Target, a YabP family protein from Alicyclobacillus: MDPAEGHDVHIFGRREIEVTGVERLERFDAEAFVIATRAGELSVQGKSLAIKAFDRQTGIIRIEGEIGALLYGDHRRAPRWGRLRP

Starting binder, a nanobody: QVQLVESGGGVVQTGDSLMLSCTVSGHTFSIVGMGWFRQTPRKQREFVAAISRSGGRTIYGNSVKGRFTVSRDNAKNMVYLRMNSLKPEDTAVYFCAVGGEVTQSSLTENQVIYWGQGTQVTVSS

Here is the predicted structure of the unmutated complex.
């Protein structure tokens, strides 16, 4: 089974984000949520972030606030050359 | 990381009052909802009370409604459970819990992100 299967991210107007395939919430504050997912570690970054909802059985977390960035599996600033500059 | 430490448990008599406290670490306190659950040896863990992120909404389990009051002090990162008119049936280990916003009439264990270690409350006849 592909480990990434069952992980999705839905962003609603940059004011709410729903993350599925959640295994653990590692750490969080109003500026960043670090989430262990089936597809690796996801950092959700923004402003005025707060937990809207969490359910361990479904593996879903909903976060509200101003969504600014999403980063996977990299705790340093990732180079953007491969995604932004061909 | 969020850490939860309960205190205030003990042995009291039927009819007494007791206040439990839960200290919650870090800047994350104001962005989470808080709640209380309790566990007896012979029963499933029972929802007791929850309070919204701002403190503006509270909800209670049917067995404690009217007797228990949940509150929070976001400046001190504290959540409280005041328990009045205690009965032997209130004897349990009480757990502080972190979750999301309070939008329902009760919470389930699956909606809890972090649990405290629990504090024992014993109500004598």

The site consists mostly of strands, spanning target Leu25 to Ala30 and Ser48 to Gln57, plus Glu64. The binder's CDR1 loop lies against target Phe28 and Ile51, CDR2 reaches Ala50 and Glu64, and CDR3 meets Leu25, Phe28 and the stretch from Ile51 to Gln57. Numbering is sequential along each chain, not by an antibody scheme.

All structures and effects described here are computed predictions, unverified by measurement. Each mutant is made from, and compared with, the working design, meaning the best so far.

Binder Ile31 in CDR1 rests on target Phe28, Asp29, Ala30, Phe33 and Ala50, while Gly100 in CDR3 grazes target Ile51 and Lys52. Does the I31R/G100E mutant gain or lose predicted affinity?

Prediction: It loses a great deal. No reliable bound arrangement emerges, so no contacts explain the loss. The starting design stays.

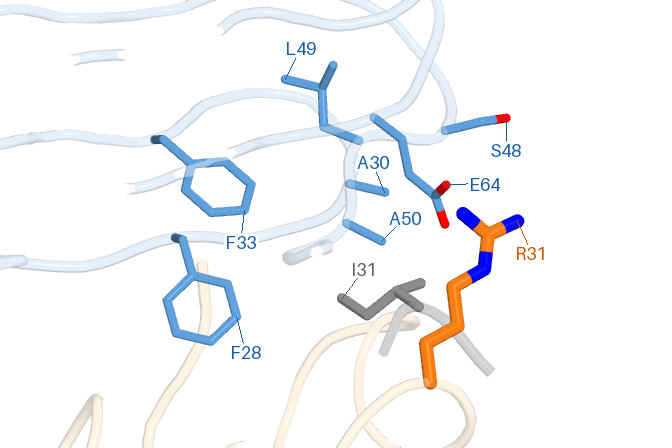
I31R, with the old side chain gray, the new one orange, and target residues including Phe28, Ala30 and Ala50 blue. Each close-up shows one of several predicted models, with close polar atoms joined by dashes; some don't hold up in repeat predictions, and the text doesn't count them.

In CDR3, binder Gly99 brushes target Ile51, and Ile113 sits against target Leu25, Ile51 and Phe54. Is G99V/I113V expected to improve or spoil binding?

Prediction: It improves it, and both replacements are kept. Val99 makes no lasting target contact. Val113 gives up target Ile51 but retains Leu25, Phe54 and a backbone hydrogen bond to Arg56. Binder Glu101 gains a backbone bond with target Ile51, so the loop may settle better along the strand.

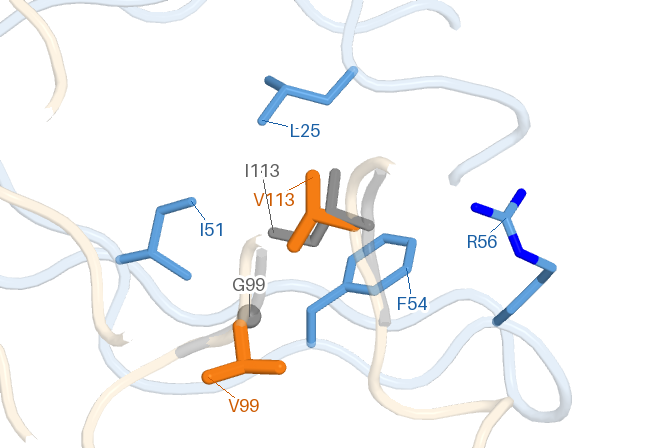
I113V and G99V beside target Leu25, Ile51, Phe54 and Arg56.

Binder Thr28 touches target Phe28, Ile31 covers the surrounding patch, and Gly100 skims target Ile51 and Lys52. What is the expected affinity change for T28I/I31V/G100R?

Prediction: A large decrease. The binder cannot be placed with confidence, and no one replacement can be blamed.

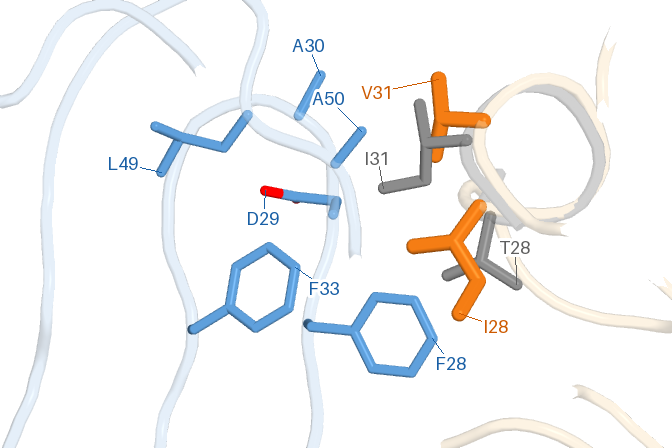
I31V and T28I, overlaid on the earlier design's pose, near target Phe28, Asp29 and Ala30.

In CDR1, binder His27 has no stable target contact, Ile31 lies on the patch around target Ala30 and Ala50, and Val32 meets target Phe28. What consequence does H27Q/I31R/V32A have for modelled binding?

Prediction: Binding becomes stronger, and this becomes the working design. Arg31 keeps the backbone pairing with target Ile51 and adds hydrogen bonds to the backbone of target Ser48 and Leu49. Ala32 fits against target Phe28 and Ile51, while Gln27 just reaches target Asp29. Arginine plausibly suits this spot because its long stem packs while its tip donates hydrogen bonds, though its contribution is not isolated.

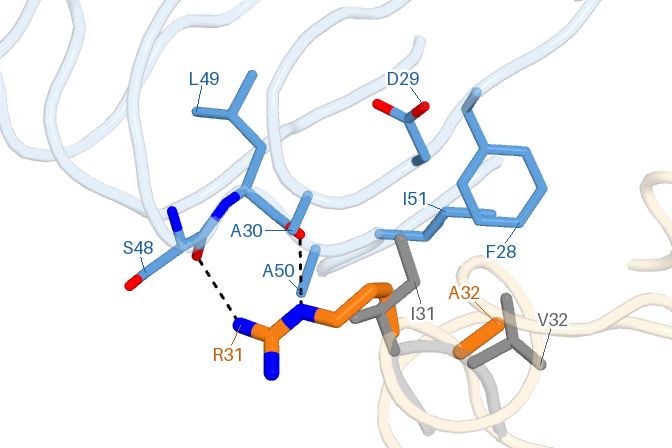
I31R and V32A among target Phe28, Ser48, Leu49 and Ile51.

Binder Ala32 contacts target Phe28 and Ile51, and Asn110 in CDR3 hydrogen-bonds to target Arg56 and Gln57. Binder Tyr114 leans on target Leu25 and Phe28 and bonds to the Leu25 backbone. Does A32N/N110Y/Y114W reduce predicted binding?

Prediction: Yes, it reduces it. Asn32 bonds to the target Ile51 backbone, Tyr110 lies against target Arg56 and Gln57, and Trp114 covers target Glu26 to Phe28. However, the bond to target Leu25 disappears, as does binder Arg31's bond to target Leu49, and these losses may outweigh the gains.

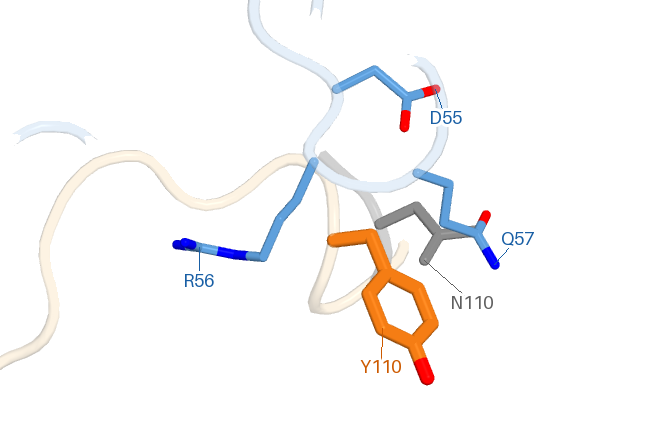
N110Y beside target Asp55, Arg56 and Gln57.

Binder Glu101 pairs backbones with target Lys52, Val113 touches target Leu25 and Phe54, and Tyr114 touches target Leu25 and Phe28. Does E101D/V113N/Y114K gain or lose computed affinity?

Prediction: It loses heavily, with no dependable pose. Polar side chains at 113 and 114 probably cover this hydrophobic patch poorly.

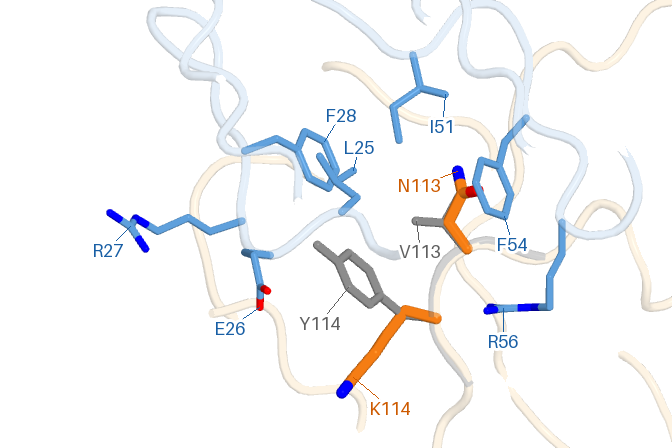
V113N and Y114K, overlaid on the earlier design's pose, near target Leu25, Phe28 and Phe54.

Binder Arg31 bonds to target Ser48 and Leu49, Gly100 skims target Ile51 to Ala53, and Asn110 bonds to target Arg56 and Gln57. Is R31S/G100Y/N110D expected to improve or spoil binding?

Prediction: It spoils it badly, leaving the binder's placement uncertain. One possible cause is that serine is too short to reach arginine's partners.

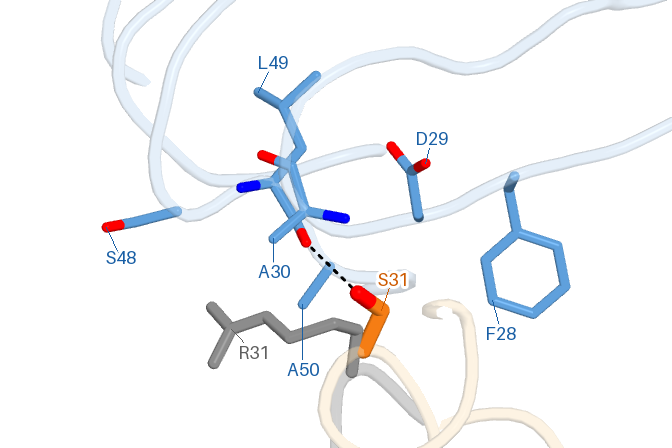
R31S with target Phe28, Ser48, Leu49 and Ala50.

Binder Thr28 rests on target Phe28 and Asp29, while Gly100 has only glancing contact with target Ile51 to Ala53. What affinity change is expected for T28F/G100E?

Prediction: An increase, and both replacements carry forward. Binder Phe28 meets the target's own Phe28, and Glu100 lies on target Ala53 and bonds to the Phe54 backbone. Binder Arg53 and Gln111 gain hydrogen bonds to target Ile51 and Asp55, respectively. Aromatic packing and the added bonds may both help.

The working design now contains I31R/G100E, the pair that fared so poorly at the start, which suggests that its effect depends on the surrounding sequence.

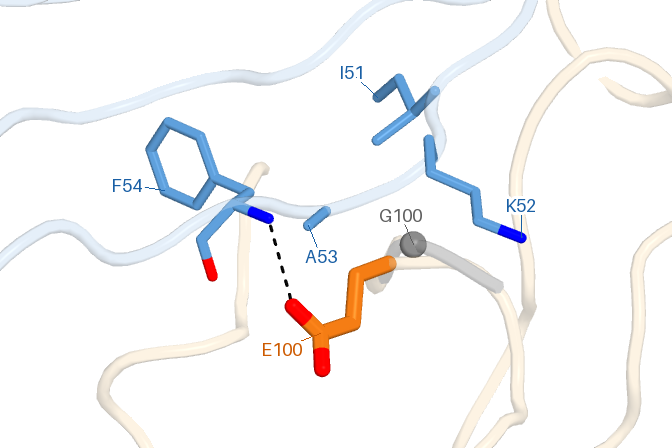
G100E alongside target Ile51, Lys52, Ala53 and Phe54.

Binder Phe28 contacts target Phe28, and Val112 in CDR3 grazes target Phe54. What does F28Y/V112T do to modelled binding?

Prediction: Binding becomes much weaker. Both replacements introduce a hydroxyl, but there is no trustworthy structure to show why such modest changes cost so much.

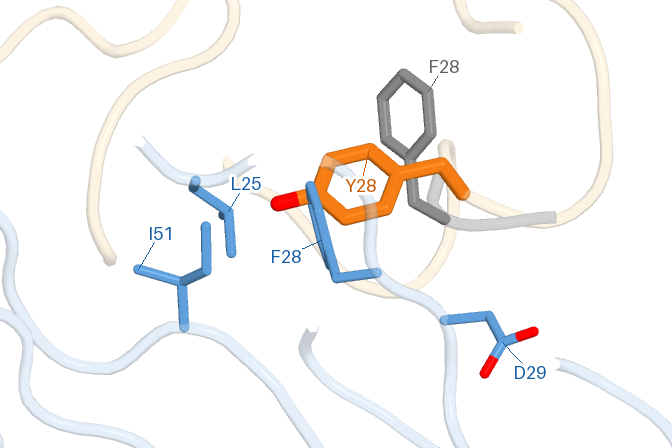
F28Y, overlaid on the earlier design's pose, near target Leu25, Phe28, Asp29 and Ile51.

Binder Phe28, Ala32 and Tyr114 all press against target Phe28. Does F28Y/A32V/Y114A reduce predicted binding?

Prediction: Yes, sharply. Tyr28 gains a bond to the target Leu49 backbone, but binder Arg31 loses its own. Val32 hardly reaches target Phe28, and Ala114 has no persistent contact. Removing the ring at 114 likely leaves the hydrophobic patch less well covered.

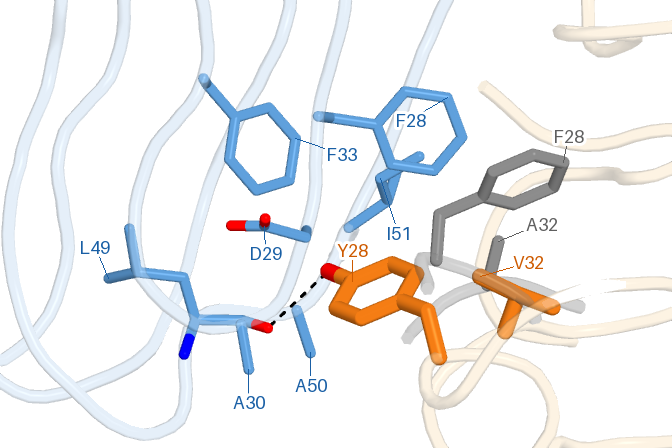
F28Y and A32V with target Phe28, Asp29, Leu49 and Ile51.

Binder Arg53 in CDR2 forms a salt bridge with target Glu64 and bonds to the Ile51 backbone. In CDR3, Val98 brushes target Phe28, and Val113 meets target Leu25 and Phe54. Does R53K/V98L/V113I gain or lose predicted affinity?

Prediction: It loses a great deal, and no convincing complex emerges. Lysine keeps the charge but may not reproduce arginine's hydrogen bonding, and the larger CDR3 side chains could crowd the loop.

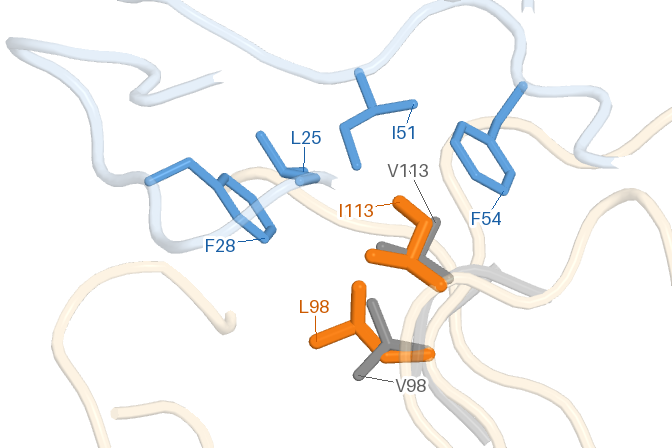
V113I and V98L, overlaid on the earlier design's pose, near target Leu25, Phe28, Ile51 and Phe54.

Binder Ala32 sits on target Phe28 and Ile51, while Glu100 and Tyr114 bond to the target backbone at Phe54 and Leu25, respectively. Is A32V/E100Q/Y114L expected to improve or spoil binding?

Prediction: It spoils it severely. Gln100 preserves the Phe54 bond, but Val32 makes only faint contact, Leu114 makes none that lasts, and binder Arg31 loses its bonds to target Ser48 and Leu49. This points tentatively to positions 32 and 114.

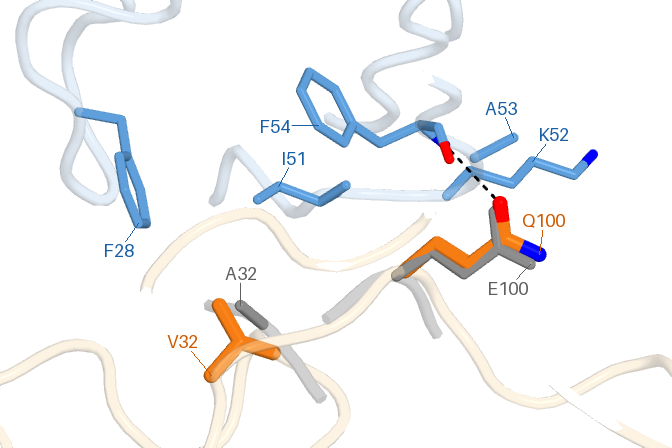
E100Q and A32V with target Phe28, Ile51, Ala53 and Phe54.

Binder Gln27 and Val112 lightly touch target Asp29 and Phe54, respectively, and binder Phe28 rests on target Phe28. What is the expected affinity change for Q27A/F28L/V112F?

Prediction: A steep decrease, with the binding geometry unresolved. Losing a ring at 28 or adding one at 112 could be responsible.

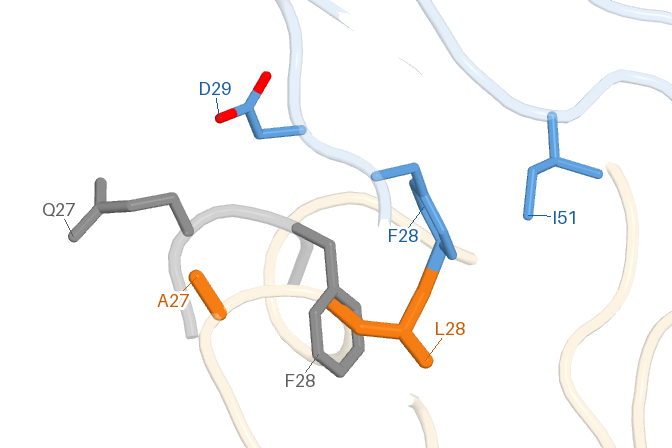
F28L and Q27A near target Phe28, Asp29 and Ile51.

Binder Arg31 bonds to the backbone of target Ser48 and Leu49, and Arg53 pairs with target Glu64. What consequence does R31I/R53S have for computed binding?

Prediction: Binding becomes far weaker, and no pose is credible. Isoleucine's side chain cannot donate hydrogen bonds and serine cannot form a salt bridge, so both polar attachments are presumably lost.

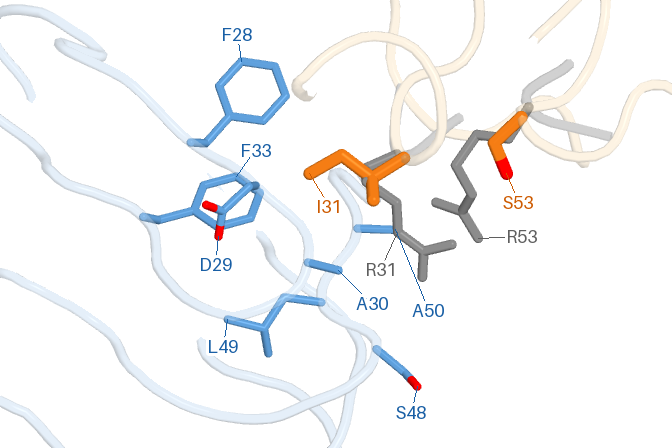
R31I and R53S with target Phe28, Ser48, Leu49 and Ala50.

Binder Val113 and Tyr114 together cover target Leu25, Phe28 and Phe54. Does V113L/Y114N reduce predicted binding?

Prediction: Yes, greatly, and the binder finds no reliable position. Leucine is still hydrophobic but differently shaped, while asparagine probably lacks tyrosine's reach and packing surface.

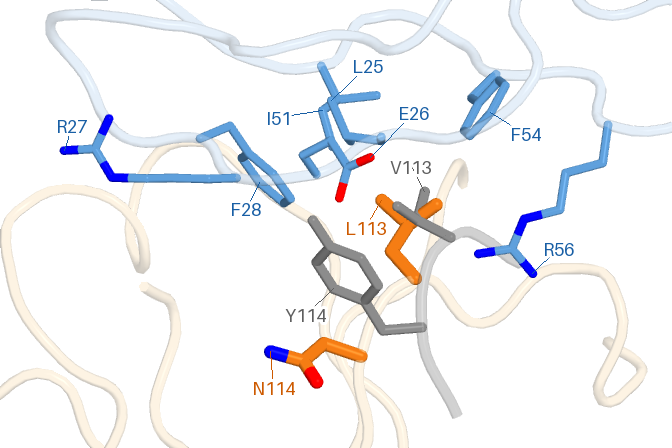
V113L and Y114N beside target Leu25, Phe28 and Phe54.

Binder Phe28, Arg31 and Tyr114 gather around target Phe28, the latter two also bonding to the target backbone. Does F28I/R31K/Y114W gain or lose modelled affinity?

Prediction: It loses heavily, and its contacts cannot be assigned. Each replacement keeps the broad chemical class, suggesting that exact shape and bonding geometry matter.

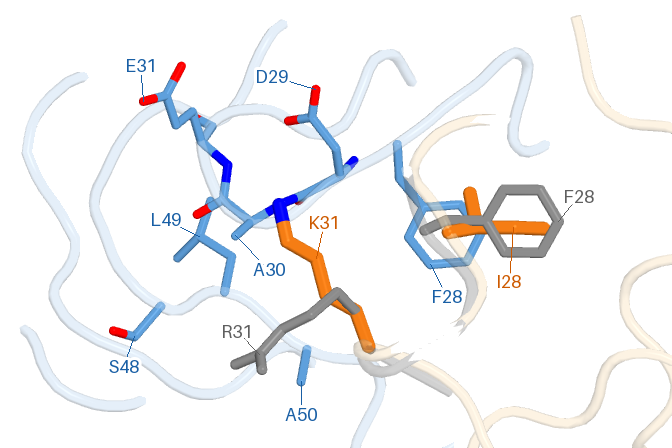
R31K and F28I, overlaid on the earlier design's pose, near target Phe28, Ser48 and Leu49.

Binder Phe28 touches target Phe28, while Asn110 pairs backbones with target Arg56 and bonds to Gln57. Is F28D/N110K expected to improve or spoil binding?

Prediction: It spoils it badly. The binder shifts, with Asp28 against target Asp29, Lys110 merely grazing target Phe54, and binder Gln111 losing its bond to target Asp55. Repulsion between like charges, near target Asp29 and Arg56, may drive the movement.

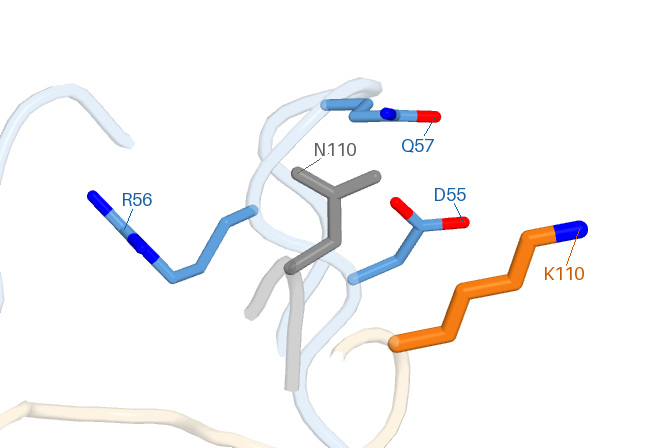
N110K with target Asp55, Arg56 and Gln57.

Binder Asn110 hydrogen-bonds to target Arg56 and Gln57, and Tyr114 to the target Leu25 backbone. What affinity change is expected for N110S/Y114M?

Prediction: A large decrease. Ser110 keeps the Arg56 pairing and bonds to target Asp55 instead of Gln57. Met114 touches target Phe28 but loses Leu25, while binder Arg31 and Ala32 lose contact with target Phe28. Hydrophobic contact alone may be an inadequate substitute for tyrosine.

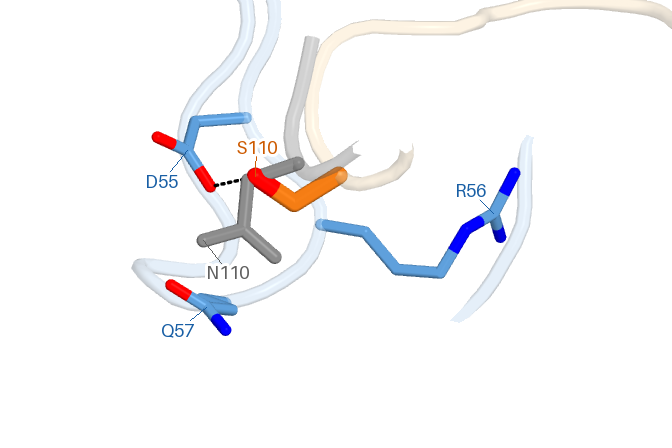
N110S beside target Asp55, Arg56 and Gln57.

The best design overall carries H27Q/T28F/I31R/V32A/G99V/G100E/I113V, has a confidently modelled interface, and is predicted to bind far better than the start: QVQLVESGGGVVQTGDSLMLSCTVSGQFFSRAGMGWFRQTPRKQREFVAAISRSGGRTIYGNSVKGRFTVSRDNAKNMVYLRMNSLKPEDTAVYFCAVVEEVTQSSLTENQVVYWGQGTQVTVSS

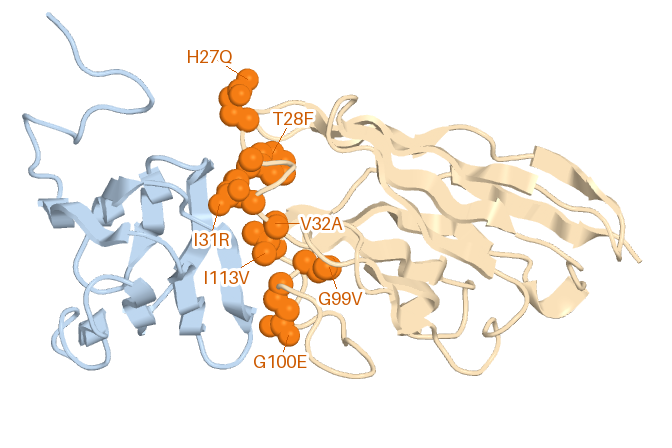
The final complex, with the target pale blue, the binder pale orange, and side chains that differ from the start as orange spheres.

What does this target want from a binder? The predictions favor hydrophobic cover for target Leu25, Phe28, Ile51 and Phe54, supplied by aromatic binder Phe28 and Tyr114, small Ala32 and compact Val113. They also favor hydrogen bonds to the target backbone: from binder Arg31 to Ser48, Leu49 and Ile51, from Glu100 to Phe54, and from Tyr114 to Leu25. Binder Glu101 and Asn110 pair backbones with target Lys52 and Arg56, Gln111 bonds to target Asp55, and Arg53 offers a positive charge to target Glu64.

The predictions argue against replacing binder Tyr114 or Phe28, shortening Arg31 or Arg53, enlarging Ala32 or Val113, and placing like charges near target Asp29 or Arg56. Because every mutant combines replacements, these preferences are best supported as a set.